# A minibinder against a cupin domain-containing protein

The target, a cupin domain-containing protein from Actinomycetes: MPGSVLRLSDSQSVEIRACTAEALELCSAWAPSGSPPPRHWHPRQSERFRVTGGELTVELDGARRVLTEGEEIDVPACTVHRMWNAGAVPATAAWTVRPPLRTTEMFRAVDAGLGPLRAVLLLARFRAEYRIGPVPRRRRTR

The starting binder, 92 residues long: NRFSFDLSDVRDPRELDAVLDYFDYFEEARRRRRASGDEEEEEADEDEDFYEQYSELFRALRRYARGGRSEEDADELKRELARIQRAMQSLQ

The site on the target had three parts. A largely nonpolar helix, including L117, V120, L121 and L123, faced the binder's helices. A basic patch of R44, R127, R131, R138 and R139 faced binder helix 3. A pocket lined by W30, F49, W95 and F107 held the binder's C-terminal tail.

All structures and effects on binding were computed, and none was measured. Each binder mutant was made from and compared with the reference, the best design up to that point.

## The nonpolar helix and the pocket

L16F+F50D changed binder L16, which lay against target L117, and binder F50, which contacted target L123, A124, R127 and R131. Predicted affinity fell sharply, and the complex could not be modelled reliably. Crowding at position 16 or loss of nonpolar surface at position 50 could have been responsible, but the pair did not separate them.

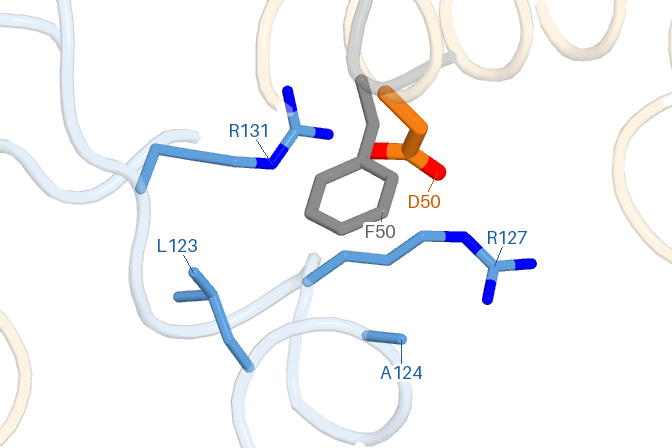
Binder F50D is shown with target L123, A124, R127 and R131, the old side chain in gray, the new one in orange and the target's residues in blue. Only one of the repeated predictions is pictured each time, with dashes for its possible hydrogen bonds; the discussion ignores those that don't recur across predictions.

Q85H replaced a helix 4 glutamine that hydrogen-bonded to the backbone of target L114 and touched L114, G115, P116 and A119. The result was a large fall in predicted affinity. Histidine kept all of this except the A119 contact, while binder Q89 lost target L8 and L114 and binder R2 gained a salt bridge to target D111. These mixed changes did not clearly explain the size of the fall.

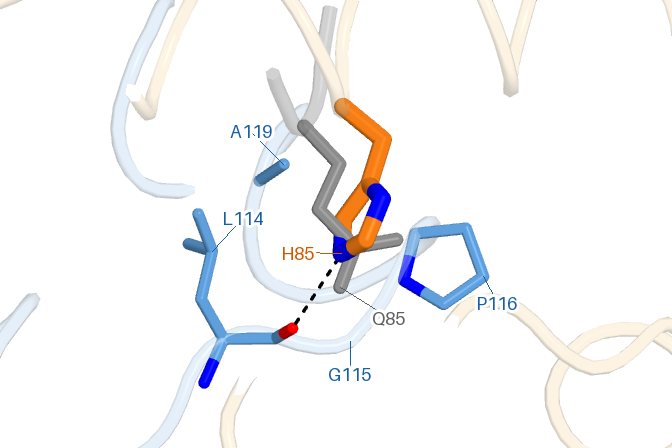
Binder Q85H is shown with target L114, G115, P116 and A119.

Q92Y altered the C-terminal glutamine, which hydrogen-bonded to target S28 and, through its backbone, to H81, amid target W30, F49, M83 and W95. Predicted affinity dropped steeply, leaving no trustworthy binding geometry. Despite its aromatic lining, the pocket probably suited a slender hydrogen-bonding side chain better than a rigid ring.

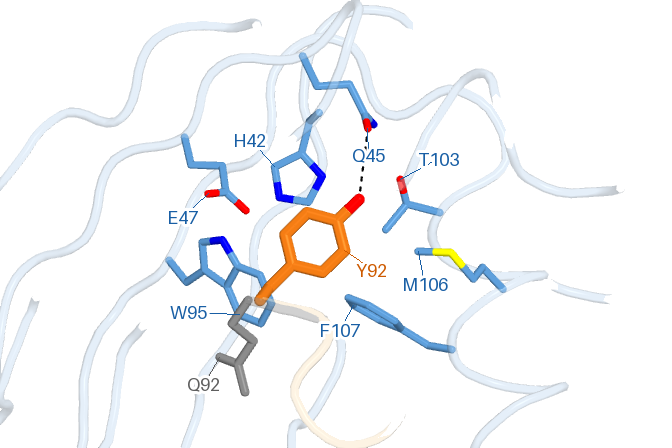
Binder Q92Y is shown with target residues including H42, E47, W95 and F107.

L16I exchanged the helix 2 leucine resting on target L117 for its isomer. Predicted affinity fell. Isoleucine only grazed L117, suggesting that shape mattered as well as hydrophobicity: it branches closer to the backbone and is also less favorable in a helix.

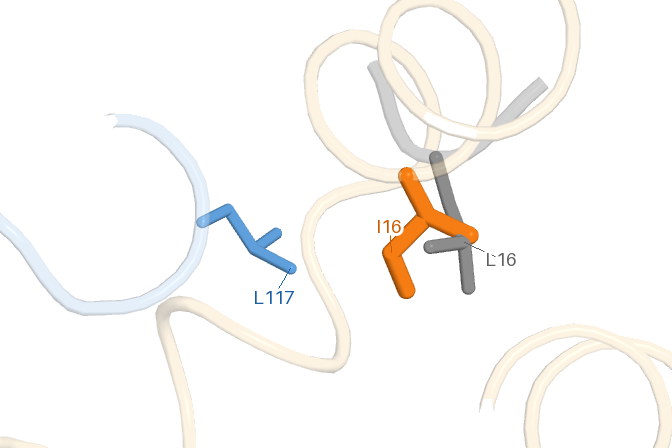
Binder L16I is shown with target L117.

L81F enlarged a helix 4 leucine that sat against target P116. Predicted affinity fell a long way. The ring still met P116, but binder F50, M88 and Q89 lost target L123, A119 and L114, respectively. Although helix 3 gained some contacts, the extra bulk may have unsettled the fit around the target helix.

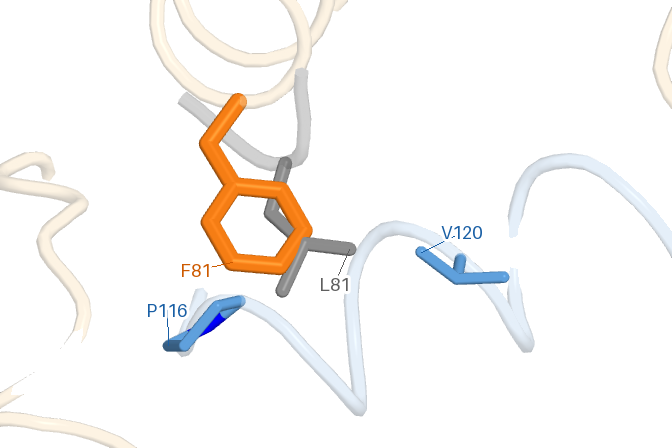
Binder L81F is shown with target P116 and V120.

## The basic patch and binder helix 4

E46D shortened a helix 3 glutamate that formed a salt bridge with target R44 and a backbone hydrogen bond to target R131. Predicted affinity rose, and this mutant replaced the starting design as the reference. The aspartate paired with target R44, R131 and R139 and touched A128. Binder E42 and D49 also gained salt bridges, to target R44 and R131 respectively. Since the charge was unchanged, the likely benefit was better placement of the carboxylate among the arginines.

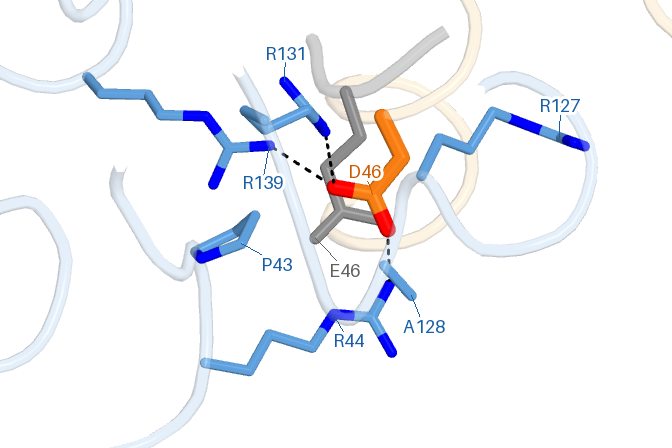
Binder E46D is shown with target residues including R44, A128, R131 and R139.

Q89L removed the amide from a residue at the end of helix 4 that touched target S9 and L114. This lowered predicted affinity. Leucine retained only S9, so a more hydrophobic side chain had not produced more nonpolar contact. Glutamine may have better suited this partly polar spot.

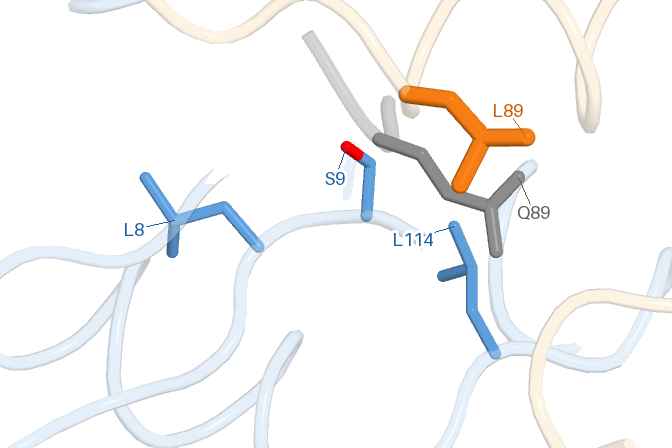
Binder Q89L is shown with target L8, S9 and L114.

L81R put a charge in place of a leucine that now only brushed target P116, L117 and V120. Predicted affinity fell heavily. Arginine found no stable partner, and the binder shifted on the target. Together with L81F, this suggested that leucine helped seat helix 4 in a nonpolar space, even when its direct contacts were light.

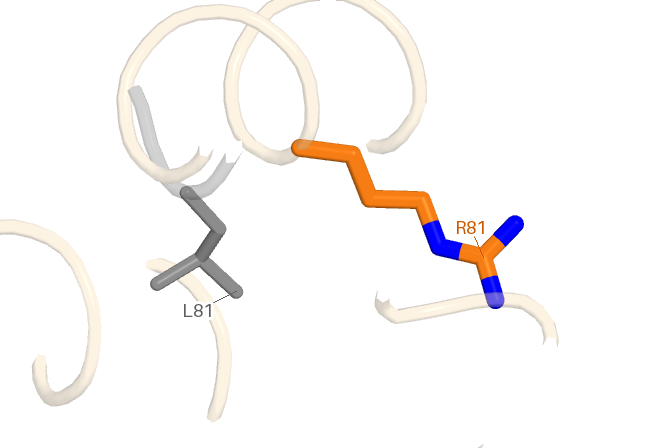
Binder L81R is shown with the old binder laid onto the new pose and no target residue close enough to draw.

D46E+Q89L changed the aspartate that engaged target R44, A128, R131 and R139, along with the glutamine beside target S9 and L114. A large fall in predicted affinity followed. Binder L89 kept both neighbors, but E46 held only A128 and formed no salt bridges. Q89L alone had cost less, which supported a preference for the shorter acid at position 46.

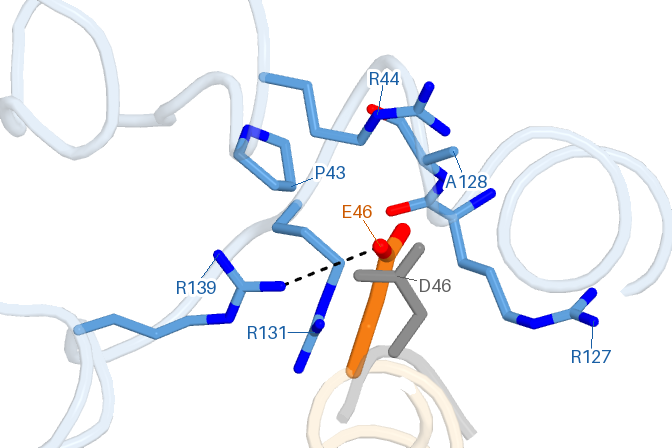
Binder D46E is shown with target residues including R44, A128, R131 and R139.

## Binder helix 2 and the chain ends

F26W enlarged a helix 2 ring that lay on target R127. Predicted affinity went down. Tryptophan scarcely reached the arginine. Aromatic rings often pair well with arginine, but the larger one apparently could not take up a useful orientation here.

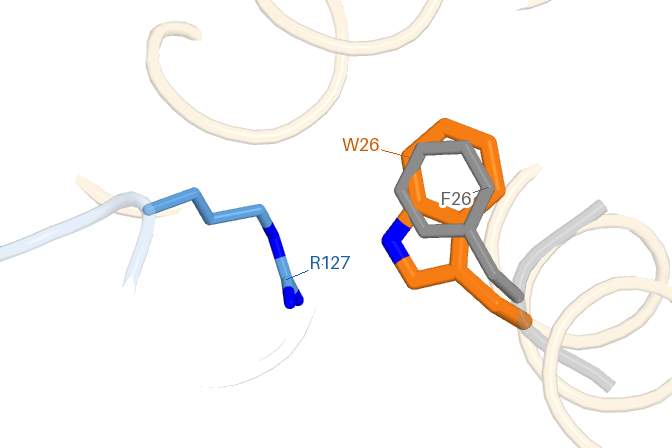
Binder F26W is shown with target R127.

A18R+Q85H replaced a helix 2 alanine with no lasting target contact, plus the glutamine that bonded to the target L114 backbone and touched L114, G115, P116 and A119. Predicted affinity rose, and both mutations entered the reference. Binder R18 just reached target L121, H85 preserved the glutamine's contacts, and D46 lost its bridge to target R131. The contacts offered no clear explanation. Because Q85H had been harmful in the starting design, either A18R or the E46D background may have made the difference, but A18R was never tried alone.

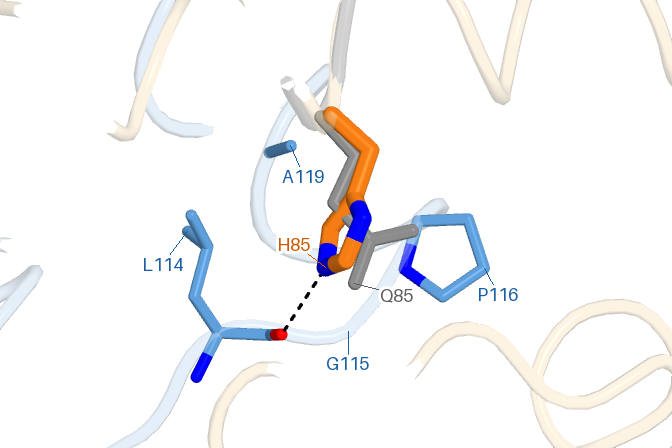
Binder Q85H is shown beside target L114, G115, P116 and A119.

S4A removed a hydroxyl from the N-terminal loop, where serine lightly touched target L114. Predicted affinity stayed about level, and the reference was kept. Alanine made the same faint contact, so the hydroxyl probably contributed little.

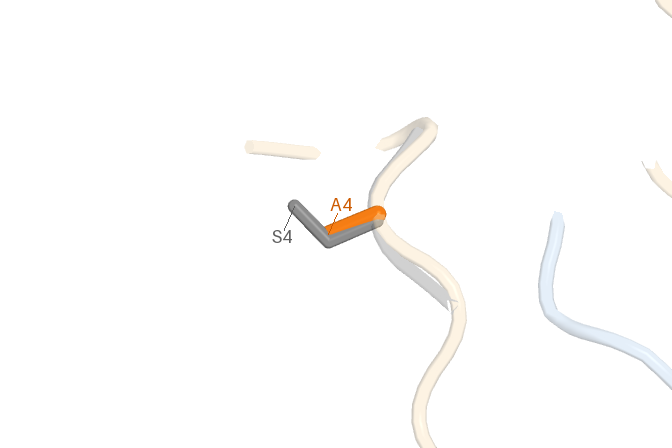
Binder S4A is shown with no target residue close enough to draw.

L91Q+Q92L swapped the tail's end residues. Binder L91 had nestled among target L8, M106, F107, V110 and Y130, while binder Q92 had touched target L8, W30, F49 and W95 and hydrogen-bonded to Q12, S28 and H81. Predicted affinity plunged. The binder moved, its new Q91 bonded to the backbone of target R39, and its L92 had no stable partner. Composition was unchanged, so the pocket appeared to need the nonpolar and polar side chains in their original order.

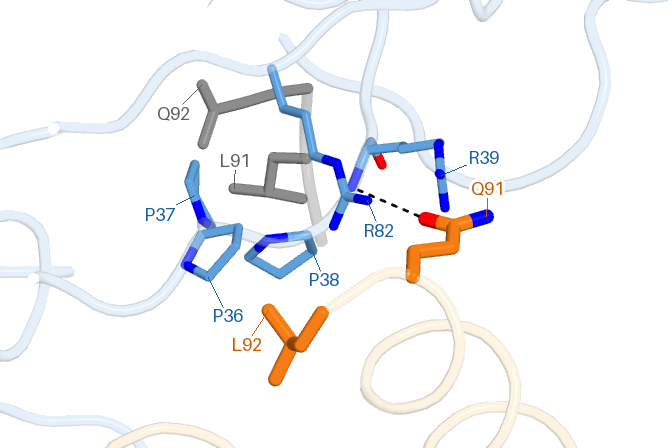
Binder L91Q+Q92L is shown with target P36, P37, P38, R39 and R82, the old binder laid onto the new pose.

N1S+V10L changed an asparagine that grazed target D10 and a helix 1 valine then resting on target P116. There was little change in predicted affinity, and neither mutation was retained. Serine likewise skimmed D10, while leucine met target L117 instead of P116, plausibly an even trade of nonpolar contacts.

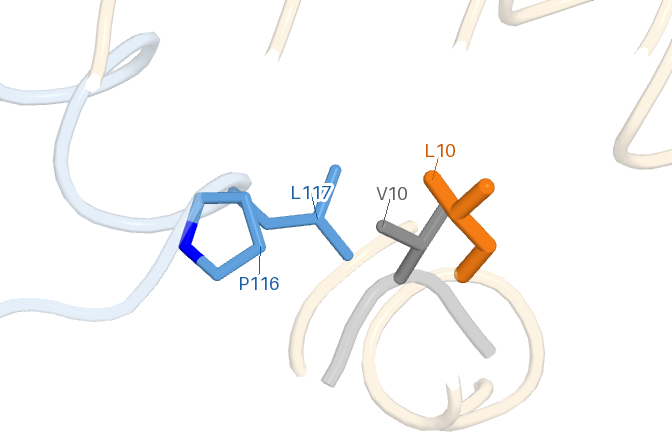
Binder V10L is shown with target P116 and L117.

## Along the target helix and its adjoining loop

Q53E made an acid of the helix 3 glutamine that hydrogen-bonded to the backbone of target I132. Predicted affinity held roughly steady, leaving the reference in place. Glutamate, which lacks the amide donor, lost that bond and only brushed target G133 and P134. Gains elsewhere, including a restored bridge from binder D46 to target R131, may have compensated.

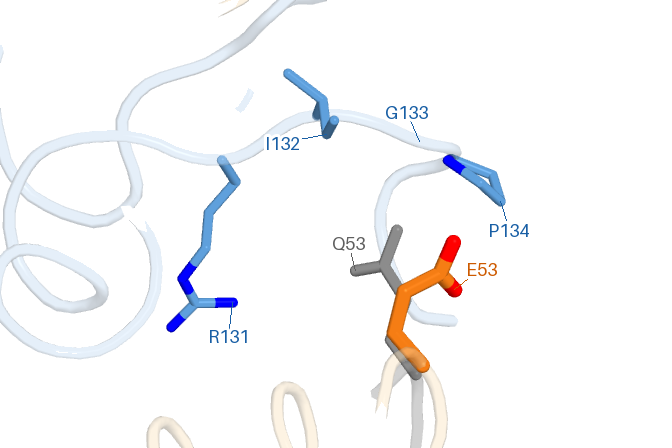
Binder Q53E is shown with target R131, I132, G133 and P134.

F50V shrank the helix 3 side chain covering target L123, A124 and R127. Predicted affinity was about the same, and phenylalanine stayed. Valine reached only R127, but binder F26 picked up target A124 and binder V19 picked up target V120. The ring thus seemed dispensable with a smaller nonpolar residue in its place, perhaps because neighbors made up the packing.

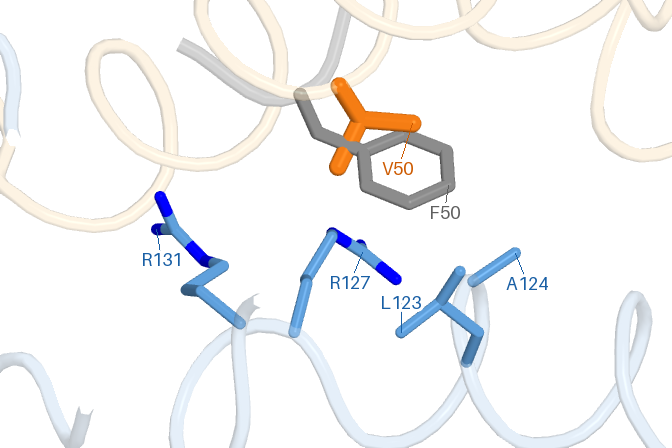
Binder F50V is shown with target L123, A124, R127 and R131.

E15L replaced a helix 2 glutamate lying against target L117. Predicted affinity rose, making this mutant the reference. Leucine spanned target L117, R118 and L121, and binder F3, L7 and D9 gained contacts with target V110, P116 and G115, respectively. A hydrocarbon side chain probably covered the target's leucines better than a carboxylate, which is costly to withdraw from water.

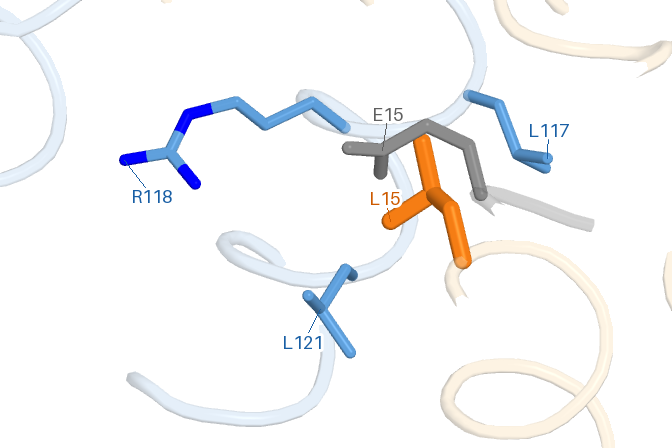
Binder E15L is shown with target L117, R118 and L121.

## The whole interface

The best design carried E15L+A18R+E46D+Q85H, and its predicted affinity stood far above that of the start, with a confidently modelled interface.

Its sequence: NRFSFDLSDVRDPRLLDRVLDYFDYFEEARRRRRASGDEEEEEADDDEDFYEQYSELFRALRRYARGGRSEEDADELKRELARIHRAMQSLQ

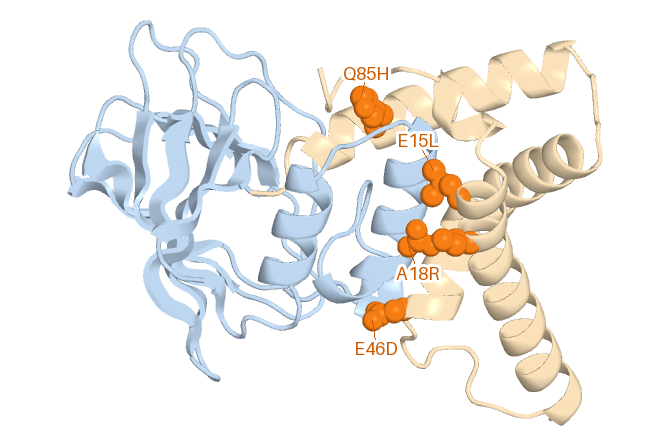
The final complex is shown with the target in pale blue, the binder in pale orange and the side chains that differ from the start as orange spheres.

Against the target's nonpolar helix, the predictions favored leucine at binder positions 15, 16 and 81, within a hydrophobic face that also included V19, Y22, I84 and M88. Binder position 50 accepted phenylalanine or valine, whereas position 26 preferred phenylalanine to tryptophan. At the basic patch they favored a short acid at binder position 46, alongside the salt bridges of D47 and D49. In and near the pocket they favored the binder's Q89, nonpolar L91 and hydrogen-bonding Q92. Histidine at 85 was favored only in company with R18 and D46.

The changes to avoid, by these predictions, were a ring or a positive charge at binder position 81, isoleucine at 16, leucine at 89, tyrosine at 92, the reversed tail and the L16F+F50D pair.